The binder, a nanobody, covers a largely helical surface of a DUF86 domain-containing protein from Alphaproteobacteria, where glutamates lie beside nonpolar side chains. All structures and outcomes here are model predictions, and experiments might show something different.

Target: MPSKASDPYRRLIDIRDNIRFAHSFVEGLTYEAFSGNLLVFYGVTRRLEIISEASRGLPAELKERHSHIQWSAIAGAGNVYRHDNVYRHDYEAVERRLIWGTIHERLPELLAVVEQELAGSSE

Starting binder: QVQLVESGGALVQPGGSLRLSCAASGFTSRILYVRWYRQAPGKEREWVAGMVVSSGYKSYEDSVKGRFTISRDDARNTVYLQMNSLKPEDTAVYYCNVLSSGEYWGQGTQVTVSS

Predicted starting complex, target first:
């Protein structure tokens, strides 16, 4: 079982905390308010990048236990900050809608998995 | 105003069953994720079970797997925790938790498993 100091445990904590941050950033917002607020949008996309990076480092055995999660989609969801020219603000309306859907549809599913795995971890 | 009201807690013998209910009202935003937590005297509150509303995906803490079932009635906006094969270790105050436009907590319902 992973210990609190272990790499998988720390990645699970990072995922949990950053899902919570992403949800808090959009708390009470409509999609229109989210899409029109550049500060909130970049805050959320940074959370998604951290979540993606942490998820890529999770053990394969853990991912196999939770095959209903689209792990490759999670790994790709934070790529918005990986564009070479982040300052041009090239996002299409479709991409903003997809990020909104990730926050509200995919992240709750991932959070449930992370909470389950953390509840089984050694303190 | 958002309210979560738990009910169904009782004194029950080991091996018994209980069904907890959590009536949710006042939500103006979509409910995303529903959870049950519990807190035994002198212990930290611990996550017990969760259900993602959109997919119906359910997850459980290891010690309750196979004994507890989380469910939701959309029409009544009510979350349930069916608890079977109860053990003295399950004695706790059980709290309903809902993630929507924020995180909301009920006030708890006492479950006591004792012979």
């Amino acid at each position: 079982m992973p210990s609190k100091a272990s790499d998988p445990y720390r990645r699970l904590i990072d995922i949990r905390d950053n899902i919570r941050f992403a949800h808090s950033f959009v708390e009470g917002l409509t999609y229109e308010a989210f899409s029109g607020n550049l500060l909130v949008f970049y805050g959320v996309t940074r959370r998604l990048e951290i979540i993606s990076e942490a998820s890529r480092g999770l053990p394969a055995e853990l991912k196999e236990r939770h095959s209903h999660i689209q792990w490759s989609a999670i790994a790709g969801a934070g790529n918005v900050y990986r564009h070479d020219n982040v300052y041009r603000h090239d996002y299409e309306a479709v991409e903003r809608r997809l990020i909104w859907g990730t926050i509200h549809e995919r992240l709750p599913e991932l959070l449930a998995v992370v909470e389950q795995e953390l509840a089984g971890s050694s303190e | 105003q958002v309210q979560l009201v738990e009910s169904g807690g009782a004194l029950v013998q080991p091996g018994g069953s209980l069904r907890l209910s959590c009536a949710a009202s006042g939500f103006t935003s979509r409910i995303l994720y529903v959870r049950w937590y519990r807190q035994a005297p002198g212990k930290e509150r611990e996550w017990v079970a969760g259900m993602v509303v959109s997919s119906g995906y359910k997850s459980y803490e290891d010690s309750v797997k196979g004994r507890f079932t989380i469910s939701r009635d959309d029409a009544r906006n009510t979350v349930y925790l069916q608890m079977n094969s109860l053990k003295p270790e399950d004695t706790a105050v059980y709290y309903c938790n809902v993630l929507s436009s924020g995180e909301y907590w009920g006030q708890g319902t006492q479950v006591t498993v004792s012979s």

Numbering runs sequentially along each chain, without an antibody scheme. Every change is to the binder, and each variant is built on and compared with the current lead, initially the starting design.

What does arginine in place of Tyr104, in CDR3, do?

Prediction: The change is expected to enhance affinity. The tyrosine has no steady contact, whereas arginine forms a salt bridge with target Glu27, and binder Ser101 gains a hydrogen bond to the backbone of target Gly28. A long, positive side chain seems to suit this acidic loop. The variant becomes the current lead.

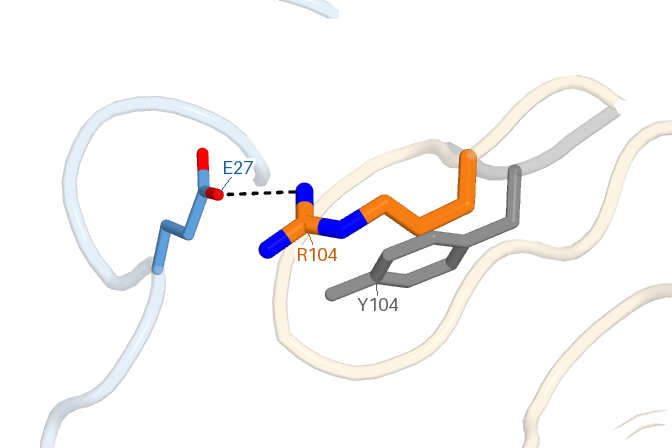
Arginine in place of Tyr104 near target Glu27, with the old side chain gray, the new one orange and target residues blue. The close-ups each come from a single predicted structure, whose polar contacts are dashed; a bond that most other predictions lack is treated as absent in the text.

What about glutamate in place of Ser55 in CDR2, with serine in place of Glu103 in CDR3?

Prediction: The modelled interface deteriorates sharply, with no reliable binding pose. In the lead, Ser55 hydrogen-bonds to target Glu109 and Glu103 only grazes target Arg20. A glutamate facing Glu109 may be repelled, though either change could be responsible.

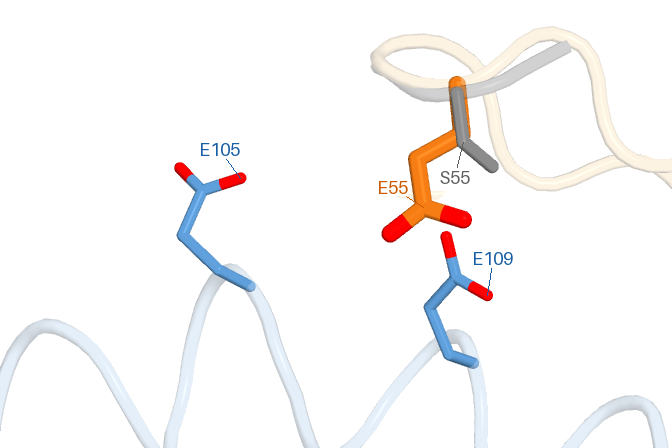
Glutamate in place of Ser55, overlaid on the lead's pose, with target Glu105 and Glu109.

How does phenylalanine in place of Tyr33 in CDR1 fare alongside valine in place of Leu99 in CDR3?

Prediction: The variant is far inferior by the score and cannot be placed with confidence. Tyr33 rests against target Leu111, Ala112 and Glu115 and hydrogen-bonds to that glutamate, while Leu99 lies against target His23. Phenylalanine lacks the hydroxyl and valine has less reach, so both contacts may suffer.

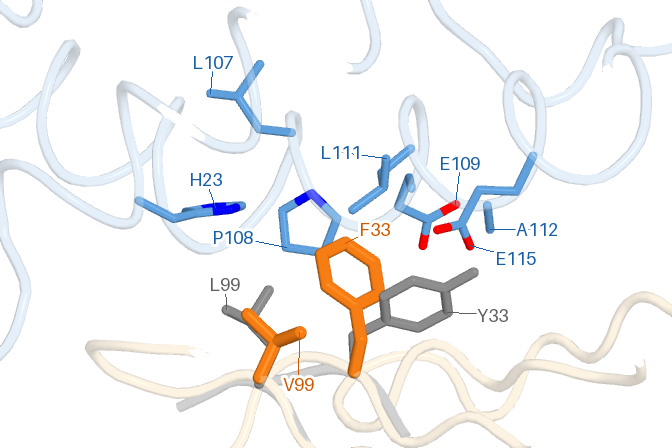
Phenylalanine in place of Tyr33 and valine in place of Leu99, overlaid on the lead's pose, with target His23, Leu111, Ala112 and Glu115.

What happens with alanine in place of Tyr33, tyrosine in place of Leu99 and asparagine in place of Ser101?

Prediction: The modelled interaction gets much weaker, and the pose is uncertain. Alanine removes the ring that covers target Leu111 and Ala112, and tyrosine may crowd target His23. Asparagine could also disturb the hydrogen bonds that CDR3's Ser101 makes with target Glu27 and Gly28.

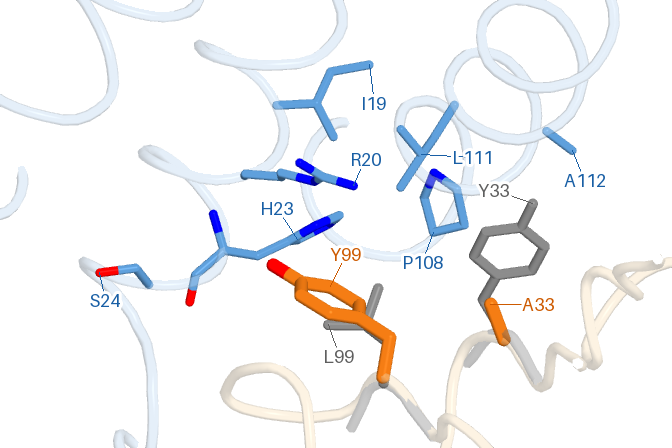
Alanine in place of Tyr33 and tyrosine in place of Leu99, overlaid on the lead's pose, with target His23, Leu111 and Ala112.

And glycine in place of Ser55, isoleucine in place of Tyr57 and proline in place of Leu99?

Prediction: These changes are expected to reduce affinity greatly, and no dependable pose emerges. Glycine cannot keep the serine's side-chain bond to target Glu109. In CDR2, Tyr57 touches target His68 and Ala112 and hydrogen-bonds to Gln116, a bond isoleucine cannot copy. Proline may also distort CDR3.

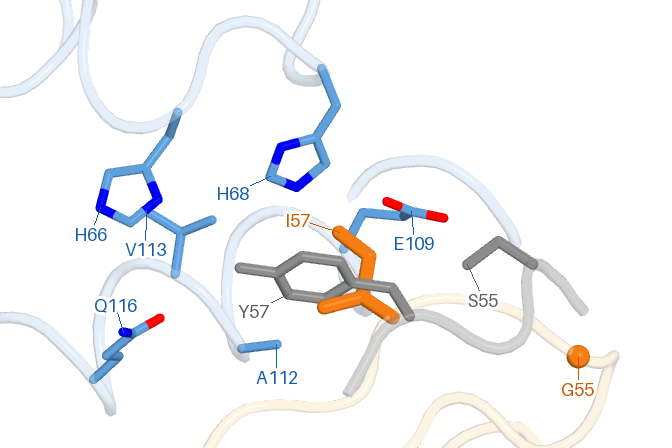
Isoleucine in place of Tyr57 and glycine in place of Ser55, overlaid on the lead's pose, with target His68, Glu109, Ala112 and Gln116.

What comes of arginine in place of Ser54 and serine in place of Tyr57, both in CDR2?

Prediction: The modelled interface improves. Ser54 only brushes target Glu105, but arginine lies along it and forms a salt bridge. Ser57 trades the tyrosine's contacts for a hydrogen bond to target Glu109. Both plausibly suit this acidic stretch, and they carry forward together in the current lead.

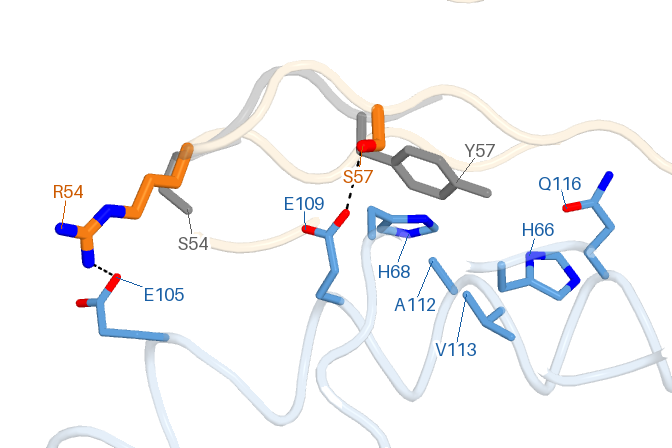
Serine in place of Tyr57 and arginine in place of Ser54, with target His68, Glu105, Glu109 and Gln116.

What follows from valine in place of Ser57 and threonine in place of Ser101?

Prediction: The variant is inferior by the score. Valine hardly reaches target His68, and binder positions 55 and 57 both lose their hydrogen bonds to target Glu109. Threonine keeps the bond to target Gly28 and adds contact with Glu27, while binder Tyr37 bonds to target Arg20. The losses at Glu109 may outweigh these gains.

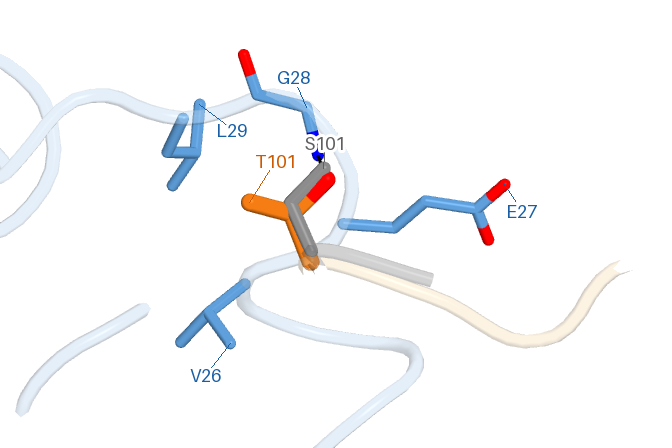
Threonine in place of Ser101, with target Glu27 and Gly28.

How about proline in place of Leu32 in CDR1, with serine in place of Arg54?

Prediction: A large drop in affinity is expected. Leu32 sits against target His104 and Pro108, and proline keeps Pro108 but swaps His104 for His23. Target Glu105 loses its salt bridges to binder positions 54 and 30, and Ser101 lets go of target Gly28. Proline may be reshaping CDR1, although it is not tested alone.

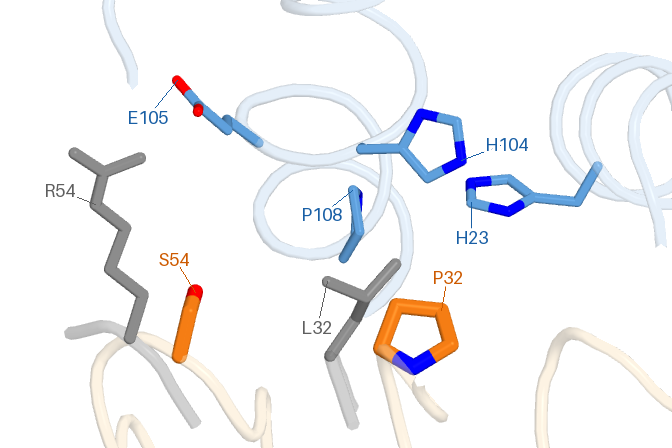
Proline in place of Leu32 and serine in place of Arg54, with target His23, His104, Glu105 and Pro108.

What is the effect of glycine in place of Leu32 and glutamate in place of Tyr33?

Prediction: The modelled interface deteriorates badly, leaving no trustworthy pose. Glycine has no side chain to lay against target His104 and Pro108. Glutamate replaces the ring with a negative charge beside target Glu115, so lost packing and repulsion may both contribute.

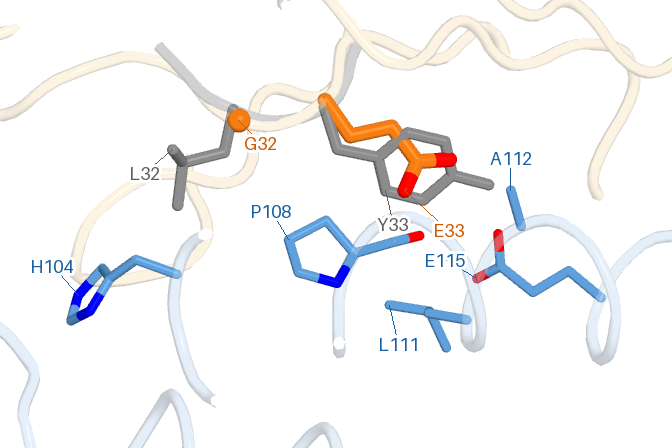
Glutamate in place of Tyr33 and glycine in place of Leu32, overlaid on the lead's pose, with target His104, Pro108, Leu111 and Glu115.

What about arginine in place of Tyr33 and arginine in place of Gly102, in CDR3?

Prediction: The modelled interaction is much weaker, with no settled pose. Arg33 could in principle pair with target Glu115, but probably matches Leu111 and Ala112 less well than a ring. Gly102 only skims target Glu27, and a large side chain there may strain the binder's loop.

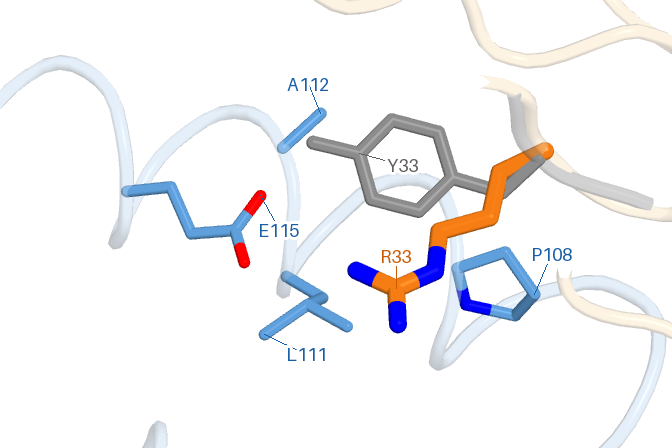
Arginine in place of Tyr33, overlaid on the lead's pose, with target Leu111, Ala112 and Glu115.

What does tyrosine in place of Arg30, in CDR1, do?

Prediction: The change is expected to reduce affinity. Arg30 forms a salt bridge with target Glu105, and tyrosine finds no lasting contact. As this is the only change, the lost charge pair is the likely cause.

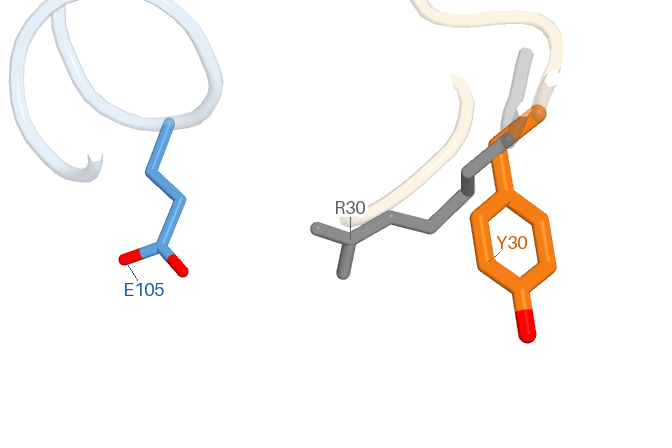
Tyrosine in place of Arg30, with target Glu105.

How do serine in place of Arg54, lysine in place of Ser57 and glycine in place of Ser101 fare together?

Prediction: The variant is superior by the score and becomes the current lead. Lys57 lies against target His68 instead of bonding to Glu109. Ser54 gives up the salt bridge to target Glu105, Gly101 loses the bond to target Gly28, and binder Ser59 eases off target Gln116. These contacts do not explain the gain, and no single change can be credited.

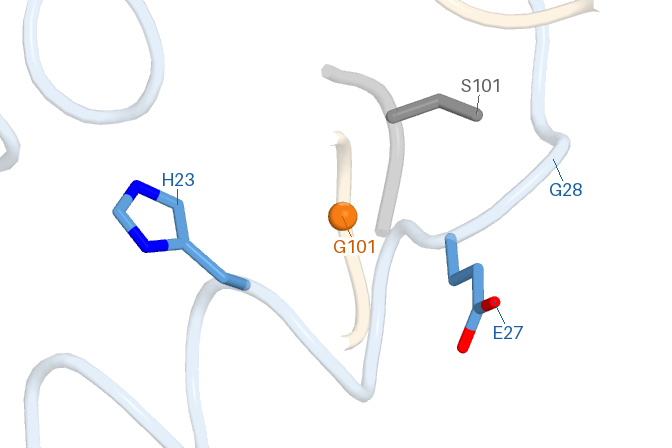
Glycine in place of Ser101, with target His23, Glu27 and Gly28.

What happens with serine in place of Leu32 and methionine in place of Val52, in CDR2?

Prediction: The modelled interface deteriorates greatly. Serine keeps target Pro108 but loses His104, while methionine adds target Ala112 to valine's contacts with Pro108 and Glu109. Despite new packing elsewhere, binder Arg30, Ser55 and Tyr60 lose their bonds to target Glu105, Glu109 and Gln116, respectively. The binder may be shifting out of position.

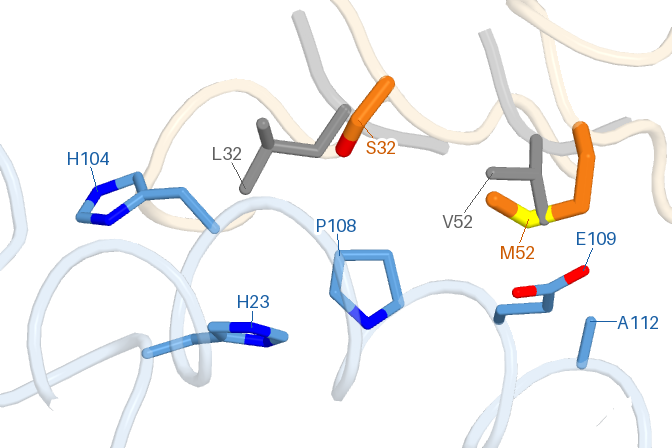
Methionine in place of Val52 and serine in place of Leu32, with target His104, Pro108, Glu109 and Ala112.

And arginine in place of Gly101?

Prediction: The modelled interaction gets far weaker. Glycine lightly touches target His23, Ser24 and Glu27, whereas Arg101 hydrogen-bonds to the backbone of target Gly28 and Leu29. However, binder Val52 leaves target Pro108 and Tyr60 loses its backbone bond to target Gln116. Fitting so large a residue here seems to disturb the rest of the interface.

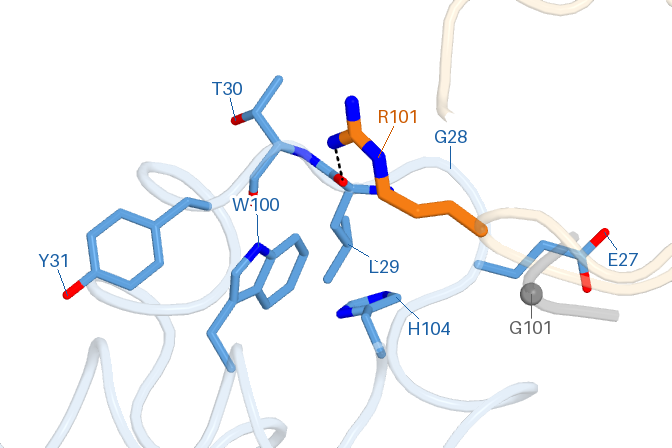
Arginine in place of Gly101, with target Glu27, Gly28 and Leu29.

What comes of lysine in place of Tyr33 and tyrosine in place of Lys57?

Prediction: The variant is far inferior by the score, and its placement is unreliable. Lysine offers target Glu115 a positive charge but probably cannot match the ring's packing on Leu111 and Ala112. Replacing Lys57, which meets target His68, may also contribute.

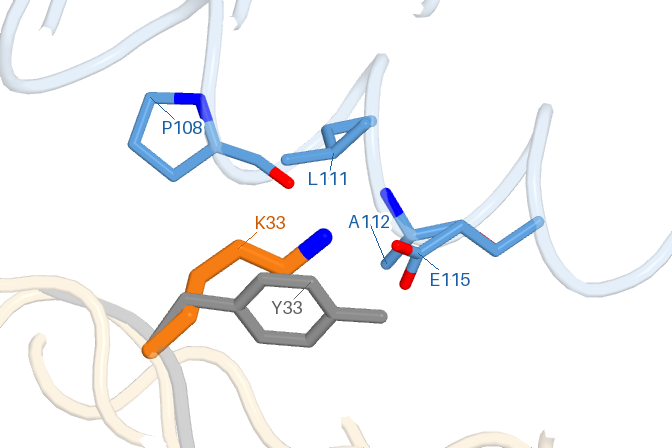
Lysine in place of Tyr33, overlaid on the lead's pose, with target Leu111, Ala112 and Glu115.

How about serine in place of Tyr33 and methionine in place of Val52?

Prediction: Affinity is expected to fall steeply, and no convincing pose is found. Serine keeps a hydroxyl but is probably too short to cover target Leu111 and Ala112 or reach Glu115. Methionine may crowd the spot where valine meets target Pro108 and Glu109.

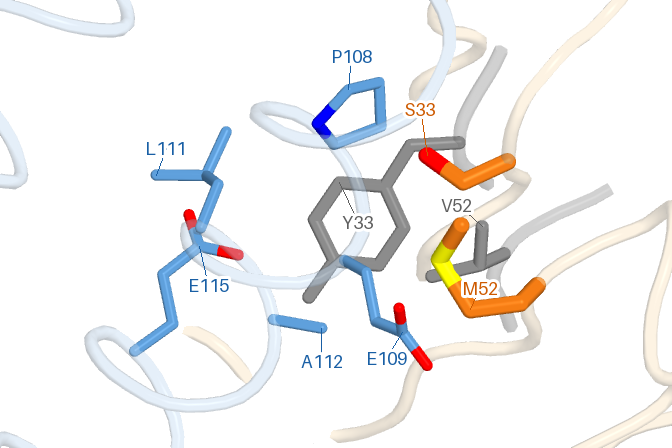
Methionine in place of Val52 and serine in place of Tyr33, with target Pro108, Glu109, Leu111 and Glu115.

What follows from tyrosine in place of Lys57, serine in place of Gly101 and aspartate in place of Glu103?

Prediction: The modelled interface deteriorates markedly. Tyr57 keeps target His68 and regains Ala112 and Gln116, and Ser101 meets target Glu27. The shorter aspartate, though, loses the salt bridge that Glu103 makes with target Arg20 in the lead. That loss may matter, as may undoing parts of the earlier winning combination.

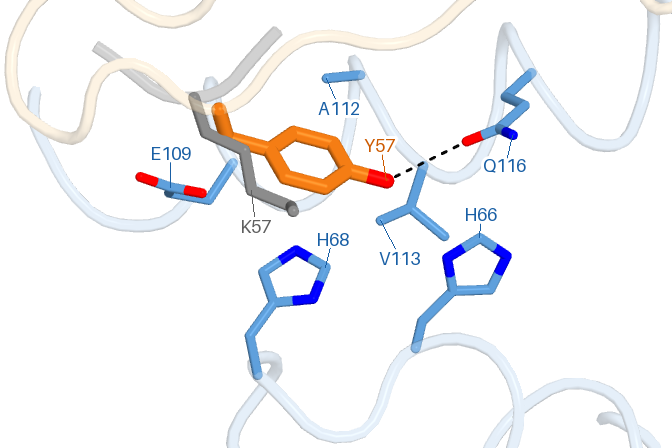
Tyrosine in place of Lys57, with target His68, Ala112 and Gln116.

What does arginine in place of Ser59, in CDR2, do?

Prediction: The modelled interaction is essentially unchanged, so the lead stays. Serine makes only slight contact with target Ala112 and Gln116. Arginine packs against both and Val113, hydrogen-bonds to His68 and forms a salt bridge with Glu109. Why these extra contacts bring no gain is unclear.

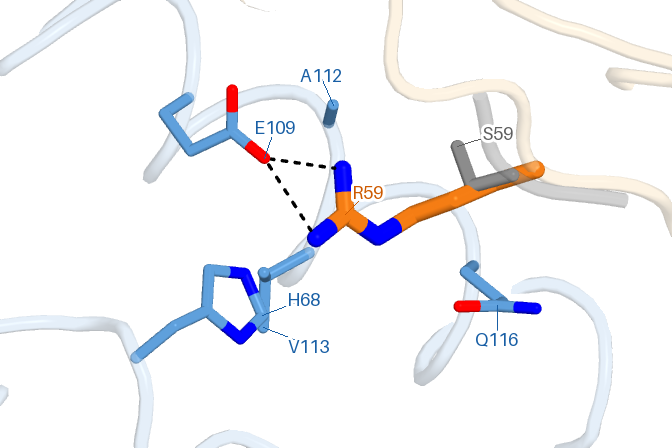
Arginine in place of Ser59, with target His68, Glu109, Ala112, Val113 and Gln116.

What is the effect of proline in place of Leu32 and aspartate in place of Glu103?

Prediction: The pair is expected to reduce affinity severely, and the pose is left in doubt. Proline may spoil leucine's fit against target His104 and Pro108, while aspartate is probably too short for target Arg20.

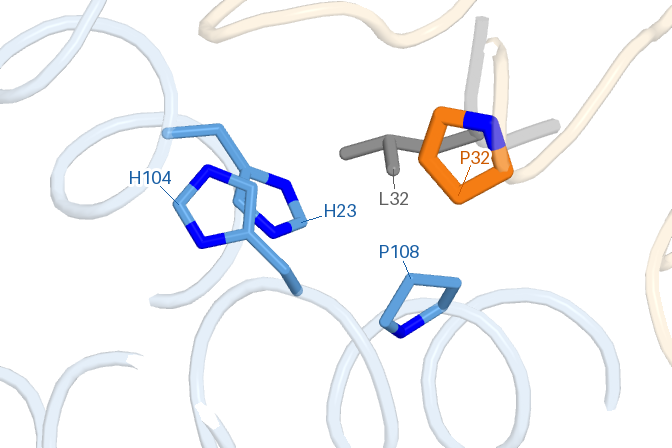
Proline in place of Leu32, overlaid on the lead's pose, with target His23, His104 and Pro108.

The best design overall has lysine in place of Tyr57, glycine in place of Ser101 and arginine in place of Tyr104. It is far superior to the start by the score, and its interface is predicted with confidence.

Final binder: QVQLVESGGALVQPGGSLRLSCAASGFTSRILYVRWYRQAPGKEREWVAGMVVSSGKKSYEDSVKGRFTISRDDARNTVYLQMNSLKPEDTAVYYCNVLSGGERWGQGTQVTVSS

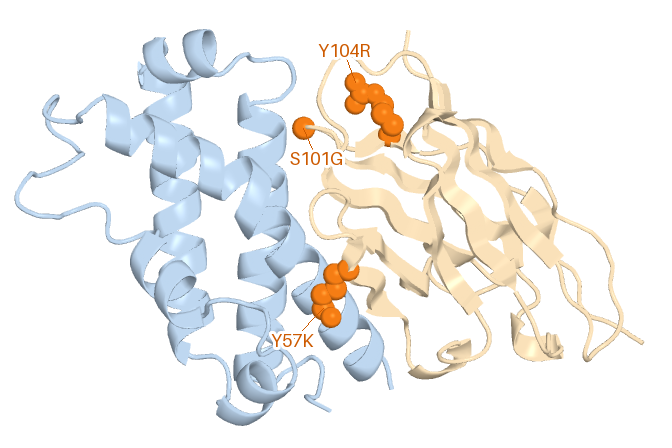
The final complex, with the target pale blue, the binder pale orange and side chains that differ from the start as orange spheres.

For this target, the predictions favor a snug core of binder Leu32, Tyr33, Val52 and Leu99 against target His23, His104, Pro108, Leu111 and Ala112. Every variant replacing one of these fares much worse, though always with other changes present. Binder Tyr33, Arg35, Tyr37 and Trp47 also supply polar partners for target Glu115.

Around that core, the predictions favor long side chains of complementary charge: binder Arg30 for target Glu105, Arg104 for Glu27 and Glu103 for Arg20. The two arginines have support from single changes. The best design also uses a small hydroxyl at binder position 55 for target Glu109, lysine at 57 against target His68, and glycine at 101.

The predictions argue against arginine at 101 and, less directly, against proline at 32, a shorter side chain at 103 and acidic residues facing the target's glutamates. Extra contacts alone do not ensure a better modelled interface, especially when they displace existing ones.